Biochemist: The target is a DUF47 family protein from Actinomycetota: MAFRLRPHDARFGDLLAALSGHLGDGAQLLAEMLGGDPDEQRATAQRLLDVDQDAEAAAHAVLRALSAAFVTPFDRVDIYRVAWSMRMCTARMSAVADEIVLFEIAEPPAGVTDLVQLVVRAAEVTMQAVPRLGRPRLLVDPWIELTRLGKQAGQAHRRLLADITSTAKEPAELVRLTALAQSLLRVVNSFEEVAHAFQTVSVKEG

The starting design is a 78-residue minibinder: SQSEEDLEFLLQLVDFHGEQHNIDPADVEAMKAKLRELHANGADYEELADSFEDWSADDVFANFGPLADFFRRRRAAR

Co-folded model of the target and the binder:
Amino acid sequence: MAFRLRPHDARFGDLLAALSGHLGDGAQLLAEMLGGDPDEQRATAQRLLDVDQDAEAAAHAVLRALSAAFVTPFDRVDIYRVAWSMRMCTARMSAVADEIVLFEIAEPPAGVTDLVQLVVRAAEVTMQAVPRLGRPRLLVDPWIELTRLGKQAGQAHRRLLADITSTAKEPAELVRLTALAQSLLRVVNSFEEVAHAFQTVSVKEG
Amino acid sequence: SQSEEDLEFLLQLVDFHGEQHNIDPADVEAMKAKLRELHANGADYEELADSFEDWSADDVFANFGPLADFFRRRRAAR
């Protein structure tokens, strides 16, 4: 059944689009963390924290709308899953930015750049998919692409760990870079949860 | 009924967060049983949602802290 926009359905569309915009902004800011001096990195991390706070507020607006809604465009729990999954993406991205600042990682290894670029692509796919929630069959392609990006990121993560363990000269460096690699994997995992949310909607509504 | 549909939604949220946070299934079922008990005693949606904050000090329900925090911020925004 195709998603139909009625006045209250348009509210959910607008709320989810706003949330996905914060997710896109967060990914761009995370990419900015890879350059810049420490002062620039601190400023960018603060902007990403602000984006995460805005994403949290947007997710709250979805929950309030679900609480008040007499009728929803599809199962309330599935609307909640989409919103929660996207909100977790910004939280995980903010955590990465915070680690870069706290661990003073000015020049991250090339493998970190590779992972962040996959995150940027995943955010773009997610933003493009959210307007398609009204036409669930169109979610199959975003679901498949996010899953593919997750596989690529898993491979990139393993290569990064191999590089870190073979090149780190000090135990503290090994610990810091390994923690950063794991935090980036948690961002990827959060986008895989978005993919699962899209899959569920496409199957139940398609 | 709307009241029963609201209960079902909250039970689904408990299941979802139990899965997301790998919470012991026994704790998931204990939380769901508490929601059903409150609903059977006449609690409406807002009372059910508010009860998550009241349980934050209970060891069994501490595992649902992220859900409780989310509903707490919902209430603060009203």
């Amino acid at each position: 059944m195709a998603f139909r926009l009625r006045p209250h359905d348009a509210r959910f569309g607008d709320l989810l689009a706003a949330l996905s915009g914060h997710l896109g902004d967060g990914a761009q800011l995370l990419a900015e963390m890879l350059g810049g001096d420490p002062d620039e990195q601190r400023a960018t991390a603060q902007r990403l924290l602000d984006v995460d706070q805005d994403a949290e507020a947007a997710a709250h607006a979805v929950l309030r709308a679900l609480s008040a809604a007499f009728v929803t465009p599809f199962d309330r729990v599935d609307i909640y899953r989409v919103a929660w999954s996207m909100r977790m993406c910004t939280a995980r991205m903010s955590a990465v930015a915070d680690e870069i600042v706290l661990f003073e990682i000015a020049e991250p290894p090339a493998g970190v750049t590779d992972l962040v670029q996959l995150v940027v692509r995943a955010a773009e796919v997610t933003m493009q998919a959210v307007p398609r929630l009204g036409r669930p069959r169109l979610l199959v392609d975003p679901w498949i692409e996010l899953t593919r990006l997750g596989k690529q990121a898993g491979q990139a993560h393993r290569r990064l760990l191999a590089d870190i363990t073979s090149t780190a000269k000090e135990p503290a460096e090994l610990v810091r870079l390994t923690a950063l690699a794991q935090s980036l994997l948690r961002v990827v995992n959060s986008f895989e949860e978005v993919a699962h949310a899209f899959q569920t909607v496409s199957v139940k509504e398609g | 009924s709307q009241s029963e549909e609201d209960l079902e939604f909250l039970l689904q949220l408990v299941d979802f967060h139990g899965e997301q946070h790998n919470i012991d299934p026994a704790d998931v079922e204990a939380m769901k049983a508490k929601l059903r008990e409150l609903h059977a005693n006449g609690a409406d949606y807002e009372e059910l949602a508010d009860s998550f904050e009241d349980w934050s000090a209970d060891d069994v329900f501490a595992n649902f802290g992220p859900l409780a925090d989310f509903f707490r911020r919902r209430r603060a925004a009203r």

Where do they meet?

Structural biologist: On a mostly helical face of the target. The structures and binding outcomes here are all computed, not measured. Binder helix 1 lays Phe9, Leu13, Phe16 and His17 along the target's Leu66, Val77, Tyr80 and Trp84, while its Asp6 pairs with target Arg76. Binder helix 4 covers the target's Glu56, His60 and Leu63, and helix 3 reaches target Ser67. Each mutant is compared with the template, the best design so far.

Biochemist: Would E5Q outcompete the starting template?

Structural biologist: Plausibly not; they look evenly matched. This helix 1 residue keeps its backbone hydrogen bond to target Arg76, a contact that needs no side-chain charge.

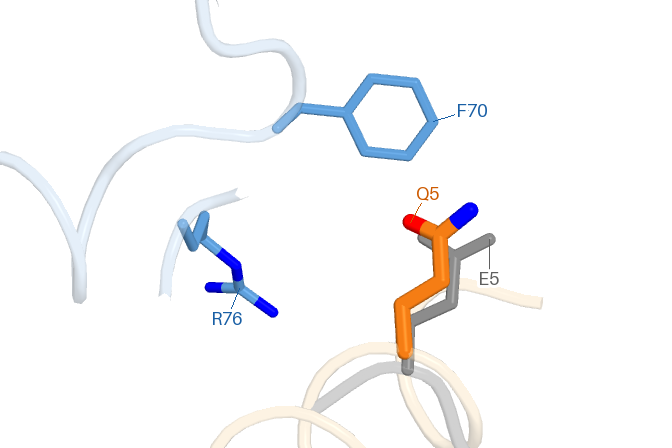
E5Q beside target Phe70 and Arg76, with the old side chain gray, the new one orange and target residues blue. The close-ups each come from a single predicted structure, whose polar contacts are dashed; the discussion ignores those that don't recur across predictions.

Biochemist: Give me a call on F9E/Q20Y/F71R: keep, cut, or indifferent?

Structural biologist: Cut; predicted binding worsens sharply, and no reliable pose emerges. In the template, Phe9 rests against target Leu66, Arg76 and Val77, Phe71 covers target Leu63, and Gln20 hydrogen-bonds to target Glu193. Charges probably suit those greasy patches poorly, though no change is isolated.

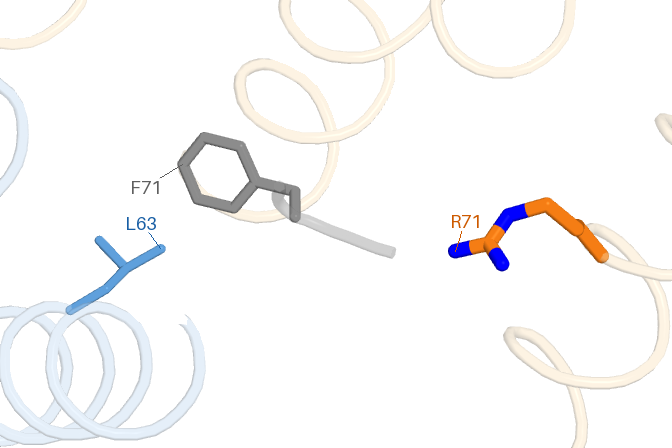
F71R near target Leu63, laid onto the earlier pose.

Biochemist: Would R74L disrupt binding?

Structural biologist: No, predicted binding looks undisturbed. This helix 4 position trades contact with target Leu63 for contact with target Arg64, apparently an even exchange.

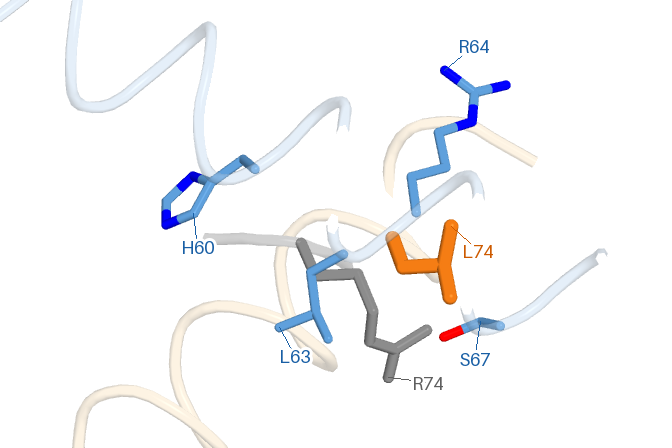
R74L among target His60, Leu63, Arg64 and Ser67.

Biochemist: Would Q2M/F9A/R74S beat the template?

Structural biologist: No, plausibly it would lose, and its placement is uncertain. Gln2 only grazes the target, and Arg74 has proved replaceable, so I suspect F9A: alanine cannot fill the space beside target Leu66 and Val77.

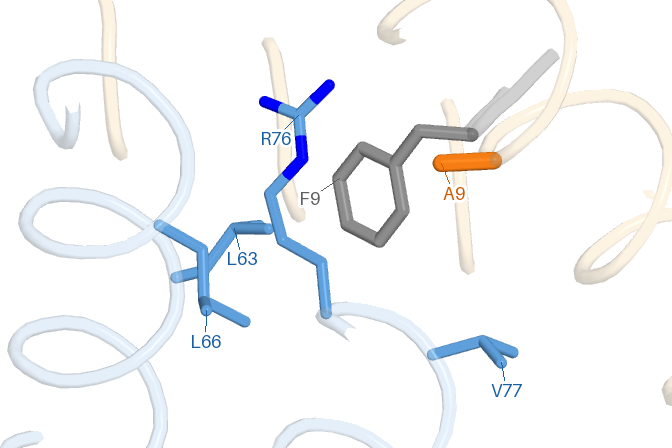
F9A against target Leu63, Leu66, Arg76 and Val77, laid onto the earlier pose.

Biochemist: Your call on L13T/F70M?

Structural biologist: Cut; modelled binding is far worse, with no trustworthy docking. The template's Leu13 and Phe70 both touch target Tyr80, and that ring also meets target Ala59, His60 and Leu63. Polar threonine or flexible methionine could each loosen this cluster.

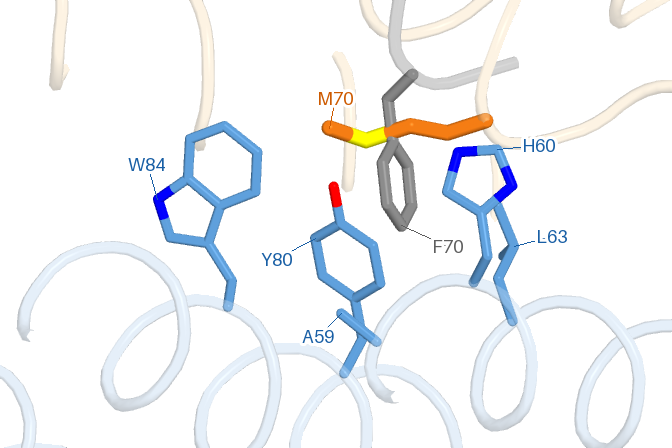
L13T's companion F70M near target Ala59, His60, Leu63, Tyr80 and Trp84, laid onto the earlier pose.

Biochemist: Would E5Q/F16E disrupt binding?

Structural biologist: Yes, severely in the prediction, leaving the pose unresolved. E5Q alone is neutral, which implicates F16E. Binder Phe16 nestles against target Tyr80, Arg81 and Trp84, and a carboxylate presumably cannot replace a ring among those aromatics.

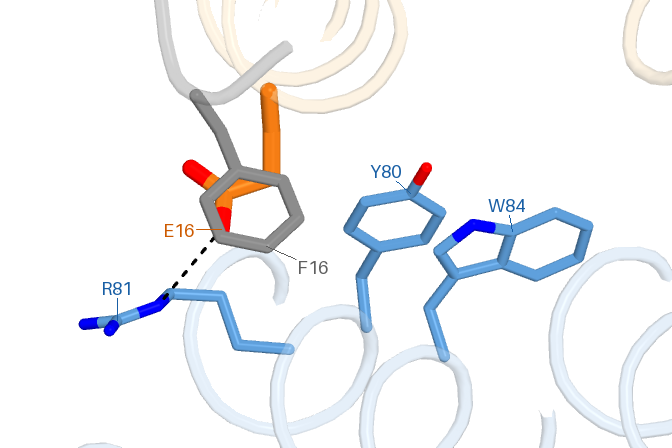
F16E beside target Tyr80, Arg81 and Trp84.

Biochemist: Would L13I/R74D outcompete the template?

Structural biologist: Yes, plausibly by a wide margin, so it becomes the template. Ile13 retains the contact with target Tyr80. Asp74 touches target His60 and Leu63 and forms a salt bridge with target Arg64. Putting an acid opposite that arginine is the likeliest explanation, but isoleucine may contribute.

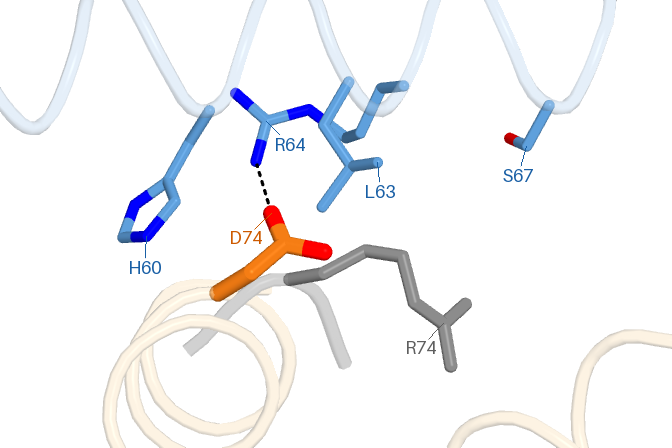
R74D among target His60, Leu63, Arg64 and Ser67.

Biochemist: Keep or cut D6S/R73L?

Structural biologist: Cut; predicted binding falls steeply. Two salt bridges vanish: binder Asp6 to target Arg76, and binder Arg73 to target Glu56. Ser6 makes no lasting contact, and binder Glu5 loses its hydrogen bond too. Leu73 still touches Glu56 and removes a like charge near target Arg87, but that seems poor compensation.

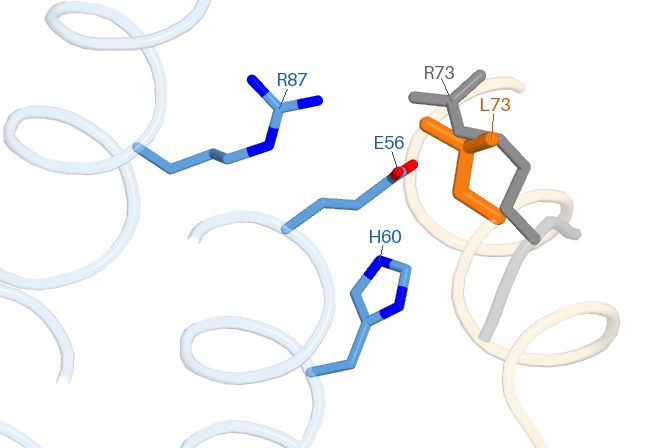
R73L with target Glu56, His60 and Arg87.

Biochemist: Would D6N/F9L/A49L disrupt binding?

Structural biologist: No, it enhances predicted binding, and all three changes join the template. Asn6 swaps the salt bridge for hydrogen bonds to target Arg76 and the backbone of target Ser67, while binder Gln2 gains bonds to the target backbone nearby. Leu9 touches less than phenylalanine, and Leu49 in helix 3 makes no steady contact. The new polar network may be responsible, though the changes come together.

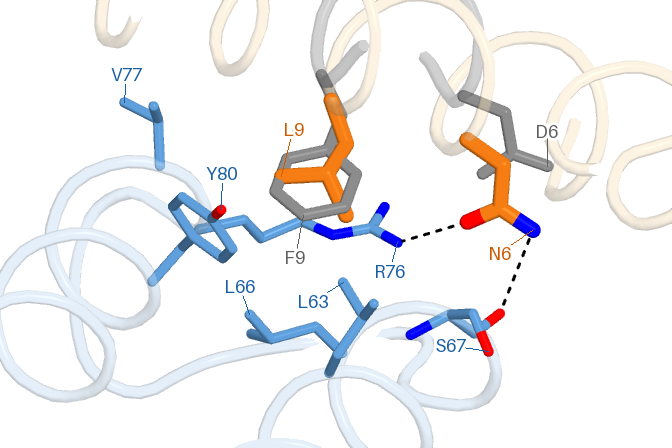
F9L and D6N near target Leu63, Leu66, Ser67, Arg76, Val77 and Tyr80.

Biochemist: Would Q20F outcompete that template?

Structural biologist: Yes, plausibly it would, and it is carried forward. Gln20 by now only brushes target Glu193, whereas Phe20 lies against target Trp84, Met88 and Glu193, apparently extending helix 1's hydrophobic stripe. Binder Glu19 also gains a salt bridge to target Arg81, and Leu9 reaches target Leu66.

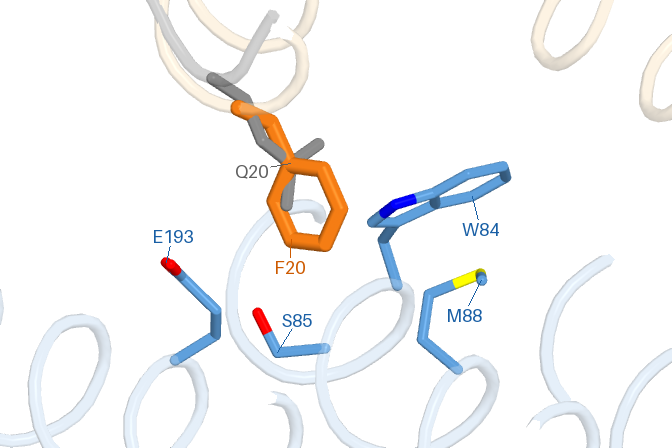
Q20F with target Trp84, Ser85, Met88 and Glu193.

Biochemist: What is the call on Q12E/Y45F/S56V?

Structural biologist: Indifferent; predicted binding is flat, although the pose shifts. Glu12 pairs with target Arg76, Phe45 adds contact with target Arg64, and Val56 reaches target Trp84. Binder Asn6 loses its hydrogen bonds, so gains and losses may cancel.

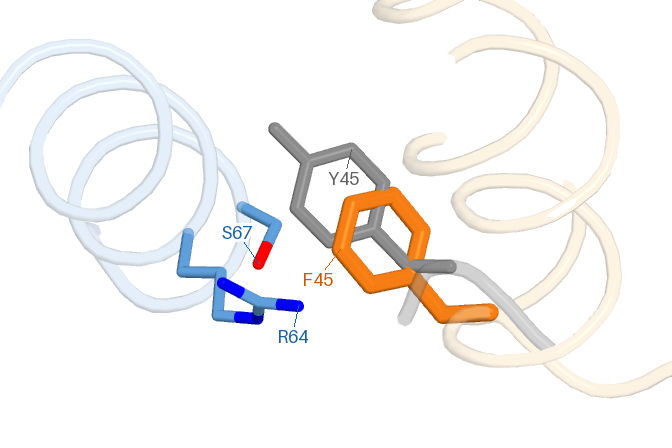
Y45F near target Arg64 and Ser67, with the old binder laid onto the new pose.

Biochemist: Would R73Y/D74Y disrupt binding?

Structural biologist: Yes, modelled binding weakens. The tyrosines lean on target His60 and Arg64, but helix 4's salt bridges to target Glu56 and Arg64 are gone. Bulk seems no substitute for complementary charge here.

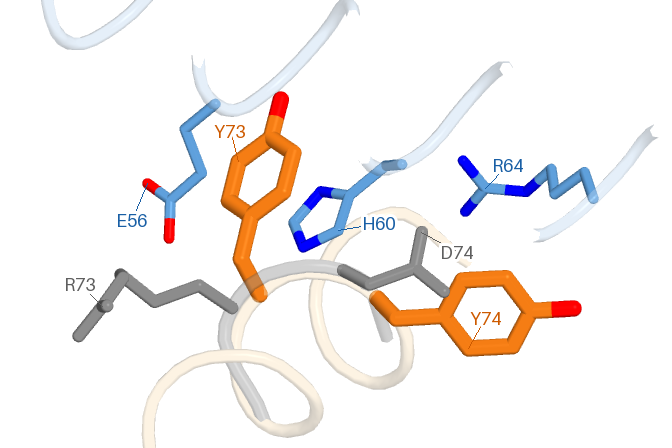
R73Y and D74Y with target Glu56, His60 and Arg64.

Biochemist: Would E5Q/Q12E/W55R beat the template?

Structural biologist: No, plausibly it would lose. Glu5 now has a salt bridge to target Arg76, which Gln5 exchanges for hydrogen bonds to that residue and target Phe70. Position 12 still touches target Val77. Neither Trp55 nor Arg55 steadily contacts the target, so any cost there would be indirect, perhaps through the binder's fold.

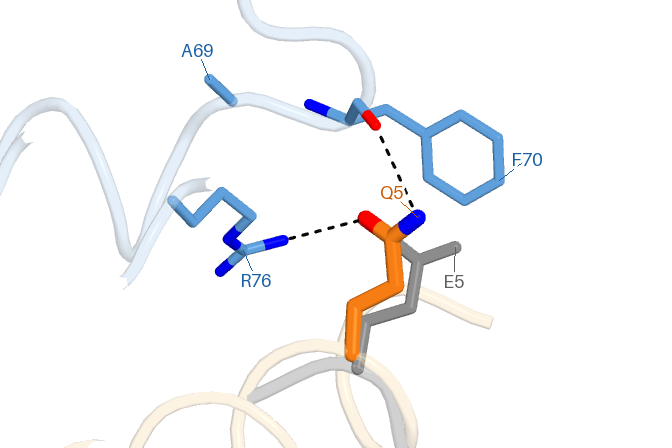
E5Q near target Ala69, Phe70 and Arg76.

Biochemist: Keep, cut, or indifferent on F70Y/F71H/D74Y?

Structural biologist: Cut; predicted binding worsens. The pose moves and all three positions disengage, giving up the grip on target His60, Leu63 and Arg64. Binder His21 finds target Trp84 and Met88, but that apparently cannot replace helix 4's hold.

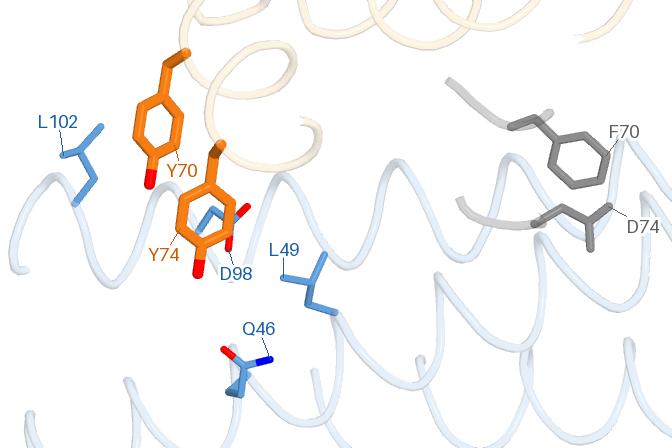
F70Y and D74Y with target Gln46, Leu49, Asp98 and Leu102, the old binder laid onto the new pose.

Biochemist: Would E5Q/N41Q/E46D disrupt binding?

Structural biologist: No, it looks undisturbed in the model. Binder positions 41 and 46 stay clear of the target. Gln5 hydrogen-bonds to target Arg76 and touches target Phe70, so Glu5's salt bridge seems dispensable.

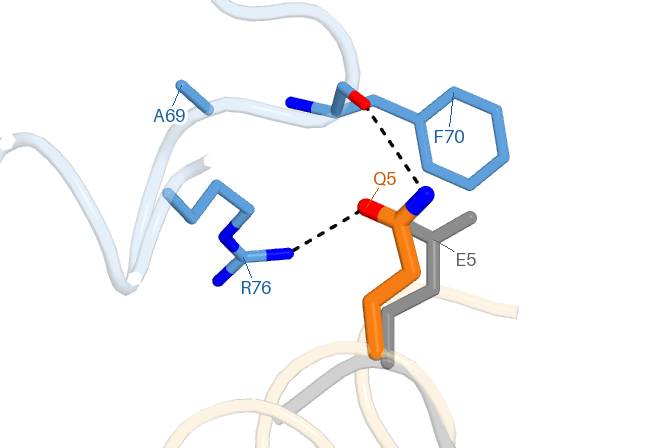
E5Q beside target Ala69, Phe70 and Arg76.

Biochemist: Would Y45F/W55R outcompete the template?

Structural biologist: No, plausibly it would lose heavily. Phe45 keeps target Ser67 and adds Leu63, while Arg55 stays off the interface. Binder Glu19 loses its salt bridge, but the contacts hardly explain so large a drop. Both mutants with W55R fare badly, hinting that the tryptophan supports the fold.

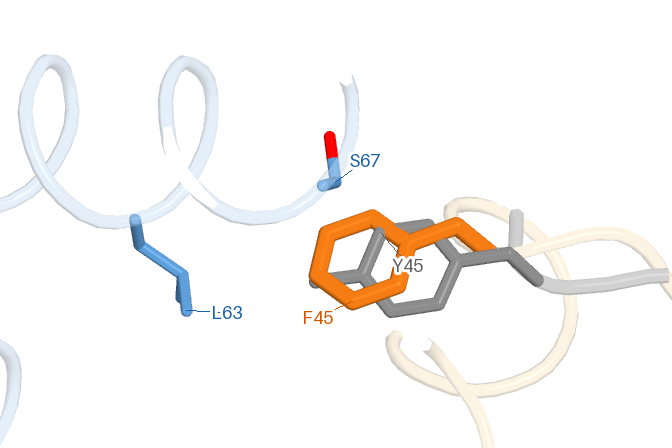
Y45F with target Leu63 and Ser67.

Biochemist: Your call on D59P?

Structural biologist: Indifferent; computed binding is flat. Neither residue engages the target from this binder loop, which seems to accommodate proline.

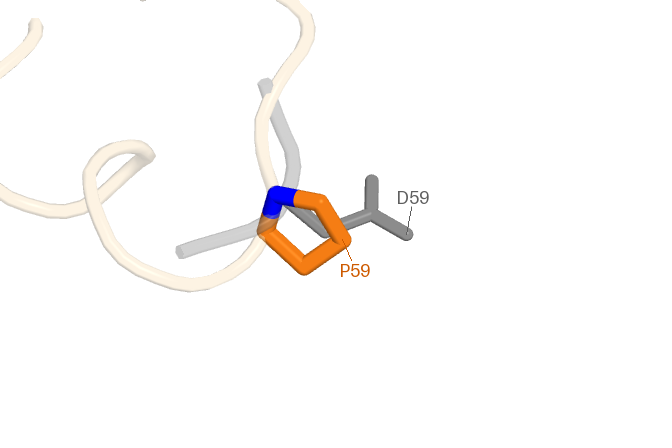
D59P, with no target residue close enough to draw.

Biochemist: Would E5Q/Y45F disrupt binding?

Structural biologist: Yes, predicted binding drops. Gln5 keeps only a hydrogen bond to target Arg76, and Phe45 again touches target Leu63 and Ser67. Binder Asn6 loses its bond to Arg76, and Phe20 lets go of target Met88. Since E5Q is tolerated elsewhere, Y45F is the likelier cause, though it also appears in an evenly matched mutant with a shifted pose.

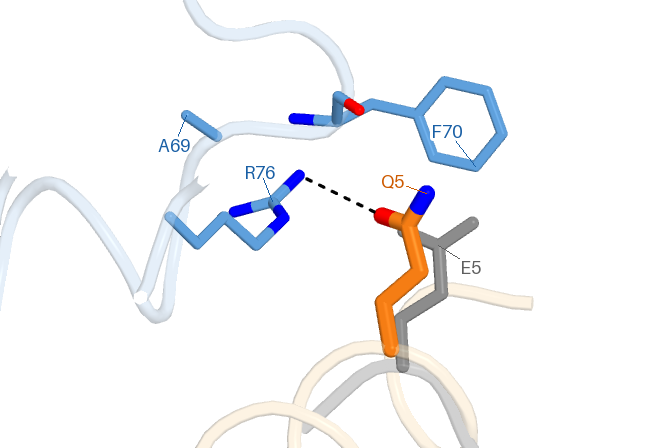
E5Q with target Ala69, Phe70 and Arg76.

Biochemist: Which design is best overall?

Structural biologist: The one carrying D6N/F9L/L13I/Q20F/A49L/R74D, predicted to bind far better than the start, with a confidently modelled interface: SQSEENLELLLQIVDFHGEFHNIDPADVEAMKAKLRELHANGADYEELLDSFEDWSADDVFANFGPLADFFRRDRAAR

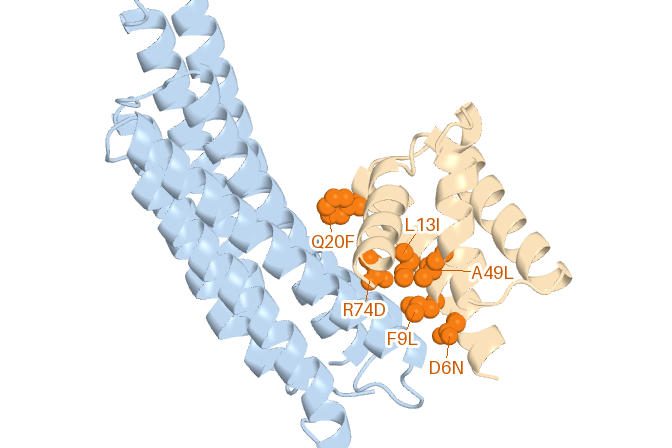
The final complex, target pale blue and binder pale orange, with side chains that differ from the start as orange spheres.

Biochemist: What does this target want from a binder?

Structural biologist: The predictions favor a hydrophobic stripe on binder helix 1: leucine at 9 by target Leu66, isoleucine at 13 on target Tyr80, and phenylalanines at 16 and 20 around target Trp84, with His17 hydrogen-bonding to Tyr80. On helix 4, they favor Phe70 and Phe71 over target His60 and Leu63.

Around that core, they favor matched polar partners: binder Asn6 for target Ser67 and Arg76, Glu19 for target Arg81, Arg73 for target Glu56, and Asp74 for target Arg64. They argue against charged or small residues in the hydrophobic positions, and against trading helix 4's salt bridges for bulk. More tentatively, they favor leaving binder Tyr45 and Trp55 alone.